# Review of antibody Fv substitutions against a Bacillota nucleotidyltransferase domain-containing protein

Target sequence: MKFGISGDTLSIIISTLREFAEIKKASVFGSRALGNYKNGSDIDLVVFGPEVTTEIINLLSIKLNEELSLPYYFDVIHYETLDSKELKEHVDTFAKGFYP

Starting Fv: VH: EVQLVQSGAEVKKPGESLKISCKGSGYSSTLNRMGWVRQMPGKGLEWMGYIFLLDLQTRYSEKFKVQVTISADKSISTAYLQWSSLKASDTAMYYCARMDKDVFQNKRYYVWGQGTLVTVSS VL: DIVMTQTPLSLSVTPGQPASISCRSSQSFLGIDVDGGLHWYLQKPGQSPQLLIYEVSNRASGVPDRFSGSGSGTDFTLKISRVEAEDVGVYYCMQDLKGRWTFGQGTKVEIK

Modelled complex:
């Protein structure tokens, strides 16, 4: 159990991220990083990579939320295009890396 | 404070197109999903889908997946619900509803628009 | 899809008396955390739905303490300890656990 996520589930997430060469790093943020999650809390992911596009984020989100039948909702954001000061500060301070 | 203001009531004929809007004000940097909910006359609430404003990703209820298009204009914090060809059975009240997620407090805030009445009749 | 079933569908209550509304989920597995995904709304006549109870048992801001929520697994309950005239409307349970919302059919509460 890491971030309240089983090792099997985390491995599936990592394998999915690996499908996208543009994604250089990934971290959890939000409740999973802060430790105030509940069992059914979203899995909030931030991905890093200067070449990550909106289409790549959309494809990753579809895989995680629709195709893989995981029992979680995933919020996926891209760090380099993030324009929210508050969210960026949260990620910078509290996000926890898990990929590569 | 977040407020959602919807476009005005519509009276349409079958086969016509329609696009209704939902504008948020007091918009914050939190994660938010702009959703649409249908309420047919005298009936309950039906979730239609949402758009994630950060990346414009959409997700639809299977019932509505091919019947409507959800879109948004981030620059004016406005979401849209659109039909290419209305039917009489589309007569309903349509609410927008936004879920704002506060990542620090692990808290969700739900805000509803006032509703847009759409009447489709010959 | 998860189906939320409310009982009763209609309730006629003498002012000052208690009321209880049940909501049952078709699924209790697949990692659904009832604390994070079951909510209650009130739609007063002519108004938009308003949040009453979030995450099973937490009252939304401004909601009187005569409203309480409870439950676990597939079975959830909204209680009104003393019904007042302003409580008239249709009550909906709603779940949002996998990013998809599902509403119960609604329970219409009226004053006798």
């Amino acid at each position: 159990m890491k971030f309240g996520i089983s090792g099997d589930t985390l491995s599936i997430i990592i394998s999915t991220l690996r499908e996208f060469a543009e994604i250089k790093k990934a971290s959890v943020f939000g409740s999973r990083a802060l430790g105030n999650y509940k069992n059914g809390s979203d899995i909030d992911l931030v991905v890093f990579g200067p070449e990550v596009t909106t289409e790549i984020i959309n494809l990753l989100s579809i895989k995680l939320n629709e195709e893989l039948s995981l029992p979680y909702y995933f919020d996926v954001i891209h760090y380099e295009t993030l324009d929210s000061k508050e969210l960026k500060e949260h990620v910078d301070t509290f996000a926890k890396g898990f990929y590569p | 404070e977040v407020q959602l203001v919807q476009s005005g009531a519509e009276v349409k004929k079958p086969g016509e197109s329609l696009k209704i809007s939902c504008k948020g004000s007091g918009y914050s940097s939190t994660l938010n999903r702009m959703g649409w909910v249908r309420q047919m006359p005298g009936k309950g609430l039906e979730w239609m889908g949402y758009i994630f404003l950060l990346d414009l990703q959409t997700r639809y209820s299977e019932k509505f997946k091919v019947q409507v298009t959800i879109s948004a204009d981030k620059s004016i914090s406005t979401a849209y619900l659109q039909w290419s060809s209305l039917k009489a059975s589309d007569t309903a009240m349509y609410y927008c509803a936004r879920m704002d997620k506060d990542v620090f407090q692990n808290k969700r805030y739900y805000v509803w628009g006032q509703g847009t009445l759409v009447t489709v009749s010959s | 899809d998860i189906v939320m079933t409310q009982t009763p569908l209609s309730l006629s209550v003498t002012p000052g008396q208690p009321a209880s509304i049940s909501c049952r989920s078709s699924q209790s597995f697949l990692g659904i955390d009832v604390d994070g995904g079951l909510h209650w709304y009130l739609q007063k006549p002519g108004q938009s739905p308003q949040l009453l109870i979030y995450e099973v048992s937490n009252r939304a801001s401004g909601v009187p303490d005569r409203f309480s929520g409870s439950g676990s697994g597939t079975d959830f309950t909204l209680k009104i300890s003393r019904v007042e005239a302003e409580d008239v409307g249709v009550y909906y349970c709603m779940q949002d656990l996998k990013g998809r919302w599902t509403f119960g059919q609604g329970t219409k509460v009226e004053i006798k």

The site on this nucleotidyltransferase domain-containing protein included acidic residues (Asp42, Asp44, Glu66, Asp75), the ring of Tyr73, and packing surfaces around Ile77 and His90. The heavy chain made most of the starting contacts. Residues are numbered sequentially along each chain. All structures and binding outcomes were computed, and none was tested experimentally.

## Light-chain Gly31Lys + Asp35Trp

In the model, this pair left the interface about as strong as in the starting design, which remained the incumbent, or best design so far. Trp35 lay against target Gly40 and Ser41, whereas aspartate had only grazed target Lys38. Position 31 made no stable contact either way.

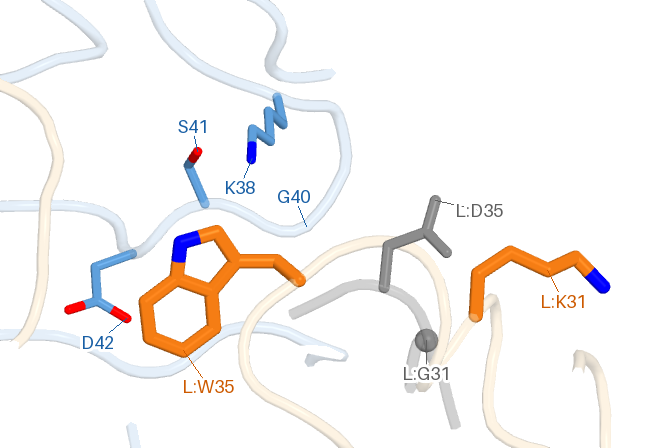
Light-chain Asp35Trp and Gly31Lys near target Lys38, Gly40 and Ser41, with the old binder laid onto the new pose (old side chains gray, new orange, target blue). Each close-up shows one of several predicted models, with close polar atoms joined by dashes; some don't hold up in repeat predictions, and the text doesn't count them.

## Heavy-chain Asn106Gly + light-chain Leu30Asp

This variant's estimated affinity was close to the incumbent's, and it was not kept. Glycine gave up a hydrogen bond to the target's Asn36 backbone and most of the packing against its Ser31, while Asp30 just reached target Pro71. The asparagine's contacts appeared dispensable here.

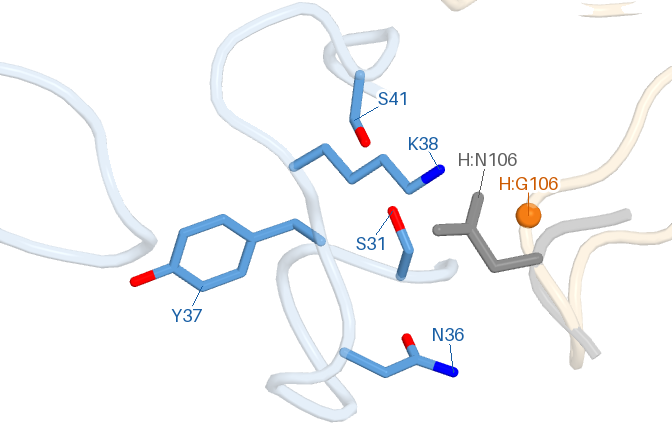
Heavy-chain Asn106Gly beside target Ser31 and Asn36.

## Heavy-chain Val103Ile

Predicted binding improved with Val103Ile, which became the incumbent. Both side chains rested against target His90, and isoleucine lost valine's contact with target Gly30. Elsewhere, heavy-chain Asn106 gained a hydrogen bond to target Ser41, and light-chain Asp33 met target Lys38. The larger side chain may have helped by shifting how neighboring loops sat.

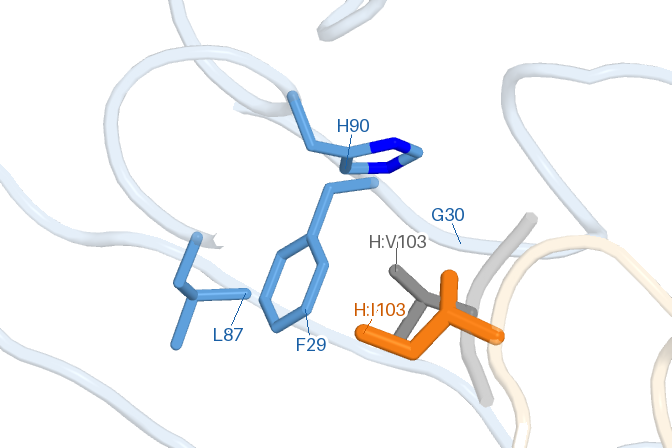
Heavy-chain Val103Ile among target Phe29, Gly30, Leu87 and His90.

## Heavy-chain Leu54Trp + light-chain Asp33Leu

Modelling found the interface about equally strong, so the incumbent stayed. Trp54 kept contact with target Ile77, traded target Leu82 for Asp75, and hydrogen-bonded to the target's Val76 backbone. Leu33 left the target's Lys38–Gly40 stretch for Pro71. These exchanges may have balanced out.

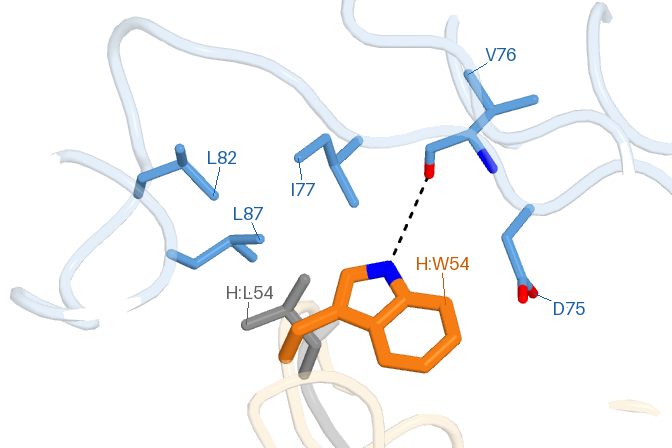
Heavy-chain Leu54Trp with target Asp75, Val76, Ile77 and Leu82.

## Heavy-chain Arg33Leu

The Arg33Leu variant's affinity was estimated to be far below the incumbent's. This CDR-H1 arginine had formed a salt bridge with target Asp75 while packing against and hydrogen-bonding to target Tyr73. Leucine, shorter and uncharged, merely brushed that tyrosine, suggesting that the position needed reach and charge.

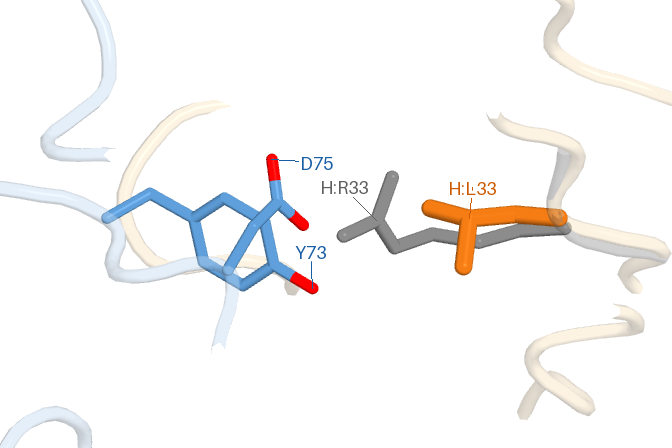
Heavy-chain Arg33Leu facing target Tyr73 and Asp75.

## Light-chain Gly31Asn + Glu55Gln

Computed binding was preserved, and the incumbent stood. Position 31 exchanged a faint contact with target Asn39 for one with Gly40, and position 55 lost a marginal contact with target Lys38. Neither seemed to have been contributing much.

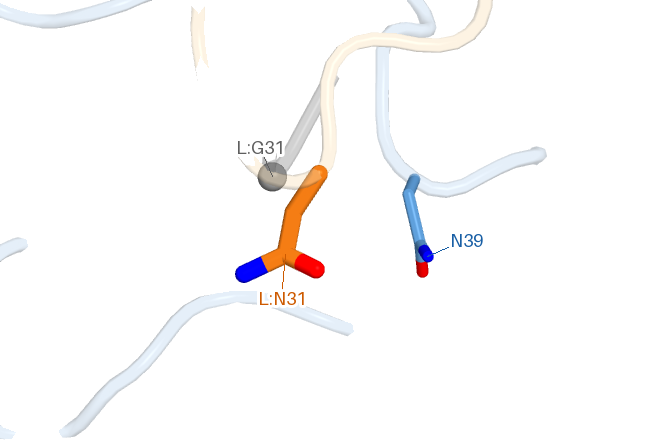
Light-chain Gly31Asn near target Asn39.

## Heavy-chain Ile103Val + Arg108Tyr

The model indicated that this pair weakened the interface severely. Val103 still met target His90, while Tyr108 replaced a salt bridge to target Asp42 with a hydrogen bond and packing. Losing the charge probably mattered, but the variant also undid the favorable isoleucine, so the whole drop could not be assigned to position 108.

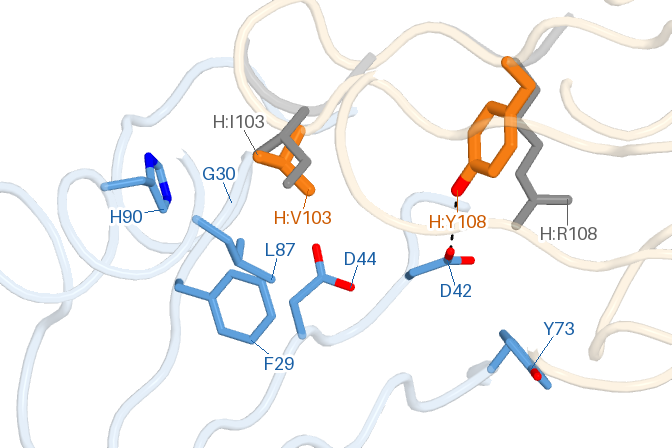
Heavy-chain Ile103Val and Arg108Tyr with target Asp42, Asp44 and His90.

## Heavy-chain Arg33Ser + Leu54Phe + Phe104Trp

Estimated affinity fell far below that of the incumbent. The original residues had engaged target Tyr73 and Asp75, Ile77 and Leu82, and Asn36 and Phe94, respectively. The variant could not be placed reliably on the target, so its contacts were unknown. Removing Arg33 was a plausible cause, given the leucine result, though the larger rings may have contributed.

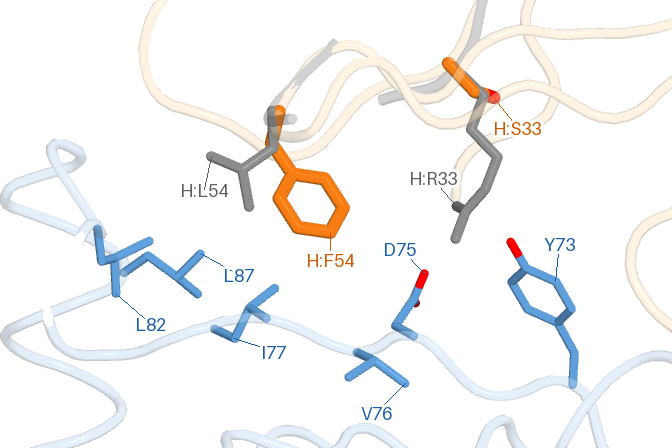
Heavy-chain Leu54Phe and Arg33Ser laid onto the earlier design's pose, near target Tyr73, Asp75 and Ile77.

## Heavy-chain Phe104Tyr + Gln105Thr + light-chain Leu97Phe

Binding was predicted to improve, and all three substitutions were carried forward. Tyr104 retained the backbone hydrogen bond to target Asn36 and packed against target Leu34 and His90 instead of Phe94. Position 105 still only skimmed target Asn36, and position 97 had no lasting contact. Heavy-chain Ile103 gained a backbone hydrogen bond with target Ser31, while heavy-chain Asn106 traded hydrogen bonds for packing against target Ser41 and Asp42. CDR-H3 may have settled better, but no single substitution could be credited.

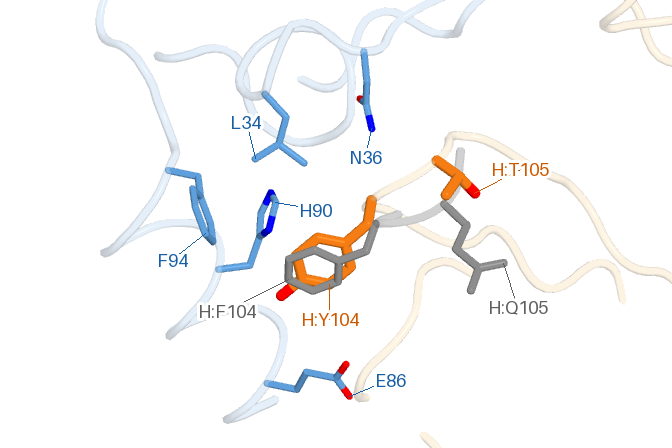
Heavy-chain Phe104Tyr and Gln105Thr beside target Leu34, Asn36, His90 and Phe94.

## Heavy-chain Tyr104Phe + light-chain Leu30Ile

According to the model, interface strength held steady, and the incumbent was retained. Phe104 kept target Leu34 and Asn36 but lost His90, and position 30 still grazed target Pro71. The tyrosine hydroxyl therefore seemed inessential.

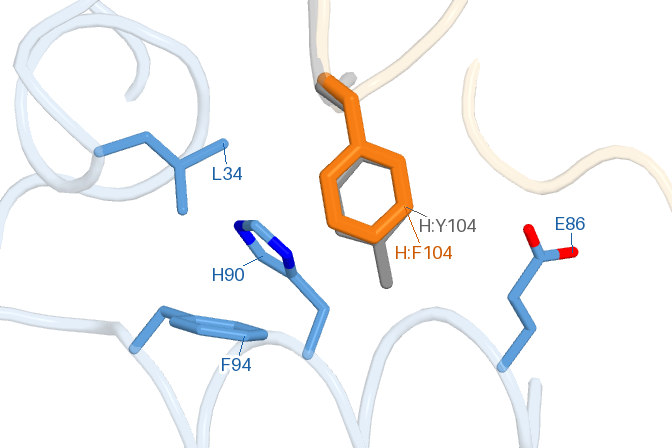
Heavy-chain Tyr104Phe with target Leu34, His90 and Phe94.

## Heavy-chain Leu54Tyr + Arg108His

This variant's expected affinity was lower than the incumbent's. Tyr54 kept target Ile77, lost Leu82 and hydrogen-bonded to the target's His78 backbone. His108, shorter and usually neutral, lost the salt bridge to target Asp42 without replacing it. That again implicated Arg108, although it was never changed alone.

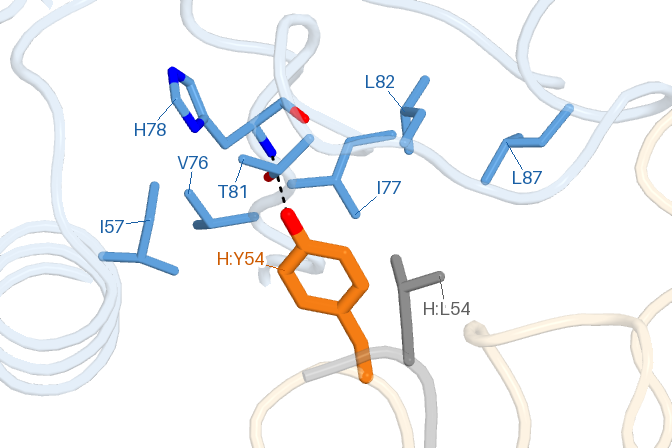
Heavy-chain Leu54Tyr near target Ile77, His78 and Leu82.

## Heavy-chain Phe52Gln

Modelled binding was preserved under Phe52Gln, which was not adopted. The ring's packing against target Ile77 gave way to a glancing contact with target Asp75. Among other shifts, heavy-chain Arg33 lost its hydrogen bond to target Tyr73, hinting that its salt bridge mattered more.

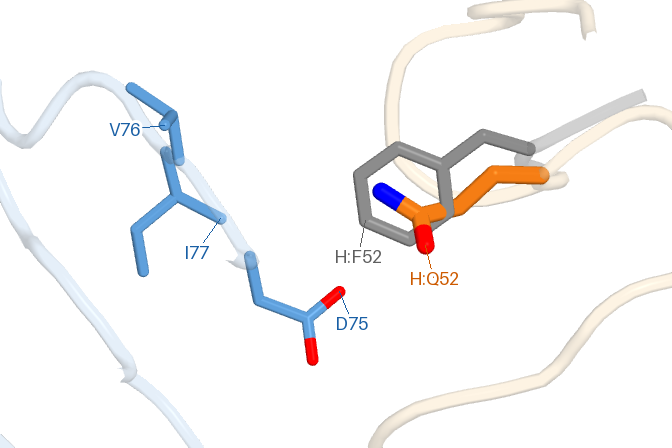
Heavy-chain Phe52Gln beside target Asp75, Val76 and Ile77.

## Light-chain Gly31Arg

The model showed Gly31Arg leaving interface strength intact, with no change of incumbent. Glycine had brushed target Asn39, and arginine only brushed target Pro71. As with lysine and asparagine, the position appeared too peripheral to matter.

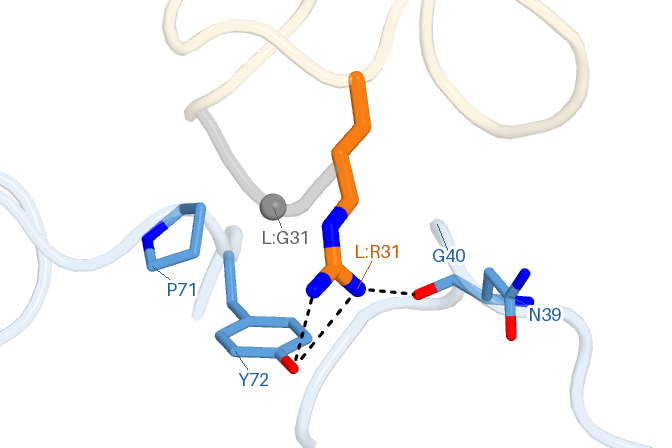
Light-chain Gly31Arg near target Asn39 and Pro71, with the old binder laid onto the new pose.

## Heavy-chain Arg33Met + light-chain Glu55Tyr

Affinity was estimated to be lower than the incumbent's. Methionine, long but neutral, lost the salt bridge to target Asp75 and scarcely reached target Tyr73. Tyr55 gave up only a faint contact with target Lys38, making the missing arginine the likelier cause.

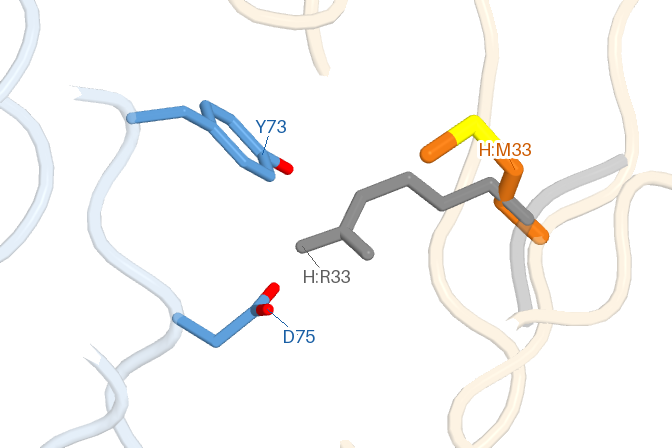
Heavy-chain Arg33Met facing target Tyr73 and Asp75.

## Light-chain Lys98Tyr

Predicted binding was impaired by Lys98Tyr. The CDR-L3 lysine had hydrogen-bonded to the target's Leu70 backbone and lain against its Tyr72. Tyrosine packed against target Pro71 and Tyr72 but lost that bond, and heavy-chain CDR-H3 contacts also shifted. The added packing apparently did not compensate.

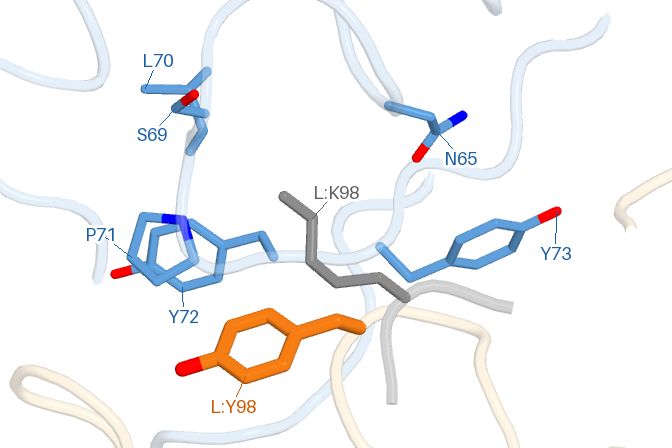
Light-chain Lys98Tyr with target Leu70, Pro71 and Tyr72.

## Heavy-chain Thr30Pro + light-chain Ile32Asp

In the model, this pair strengthened the interface, and it became the incumbent. Pro30 nestled against target Glu86 and Leu87, where threonine had made no stable contact, while Asp32 gave up packing against target Gly40. Heavy-chain Tyr27 and Ile103 also gained contacts with target Glu86. Closer engagement of that helix may explain the gain, though neither substitution was tested alone.

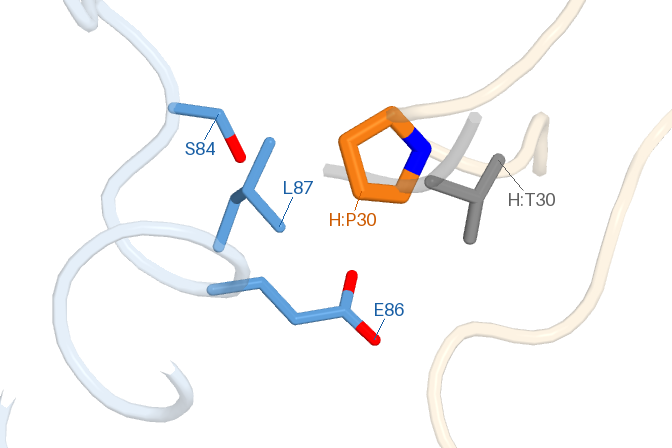
Heavy-chain Thr30Pro beside target Ser84, Glu86 and Leu87.

## The resulting design and what the predictions favor

Best overall Fv: VH: EVQLVQSGAEVKKPGESLKISCKGSGYSSPLNRMGWVRQMPGKGLEWMGYIFLLDLQTRYSEKFKVQVTISADKSISTAYLQWSSLKASDTAMYYCARMDKDIYTNKRYYVWGQGTLVTVSS VL: DIVMTQTPLSLSVTPGQPASISCRSSQSFLGDDVDGGLHWYLQKPGQSPQLLIYEVSNRASGVPDRFSGSGSGTDFTLKISRVEAEDVGVYYCMQDFKGRWTFGQGTKVEIK

This design carried heavy-chain Thr30Pro + Val103Ile + Phe104Tyr + Gln105Thr and light-chain Ile32Asp + Leu97Phe. Its predicted binding was far better than the starting design's, and its interface was modelled with confidence.

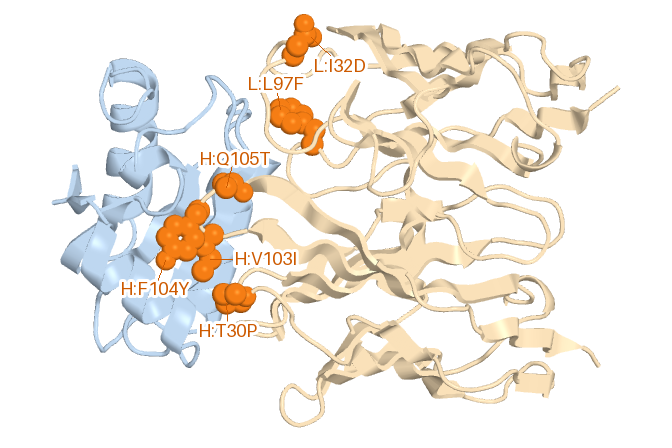
The final complex, with the target pale blue, the binder pale orange and side chains that differ from the start as orange spheres.

The predictions favor long, positive side chains facing the target's aspartates. The evidence was strongest for heavy-chain Arg33 against target Asp75, and suggestive for heavy-chain Arg108 against target Asp42. Heavy-chain Lys101 bridged the same acidic cluster, and heavy-chain Arg59 and light-chain Arg100 paired with target Glu66, but these were never varied.

Around those charges, the predictions favor isoleucine over valine at heavy-chain 103, against target His90, and hydrogen-bonding lysine over tyrosine at light-chain 98. They accept tyrosine or phenylalanine at heavy-chain 104, and favor heavy-chain Pro30 together with light-chain Asp32. Larger side chains at light-chain 31 brought no predicted gain, nor did variants with aromatics at heavy-chain 54. The main change to avoid is replacing heavy-chain Arg33 or Arg108 with a neutral residue, since every variant that did so was predicted to bind less well.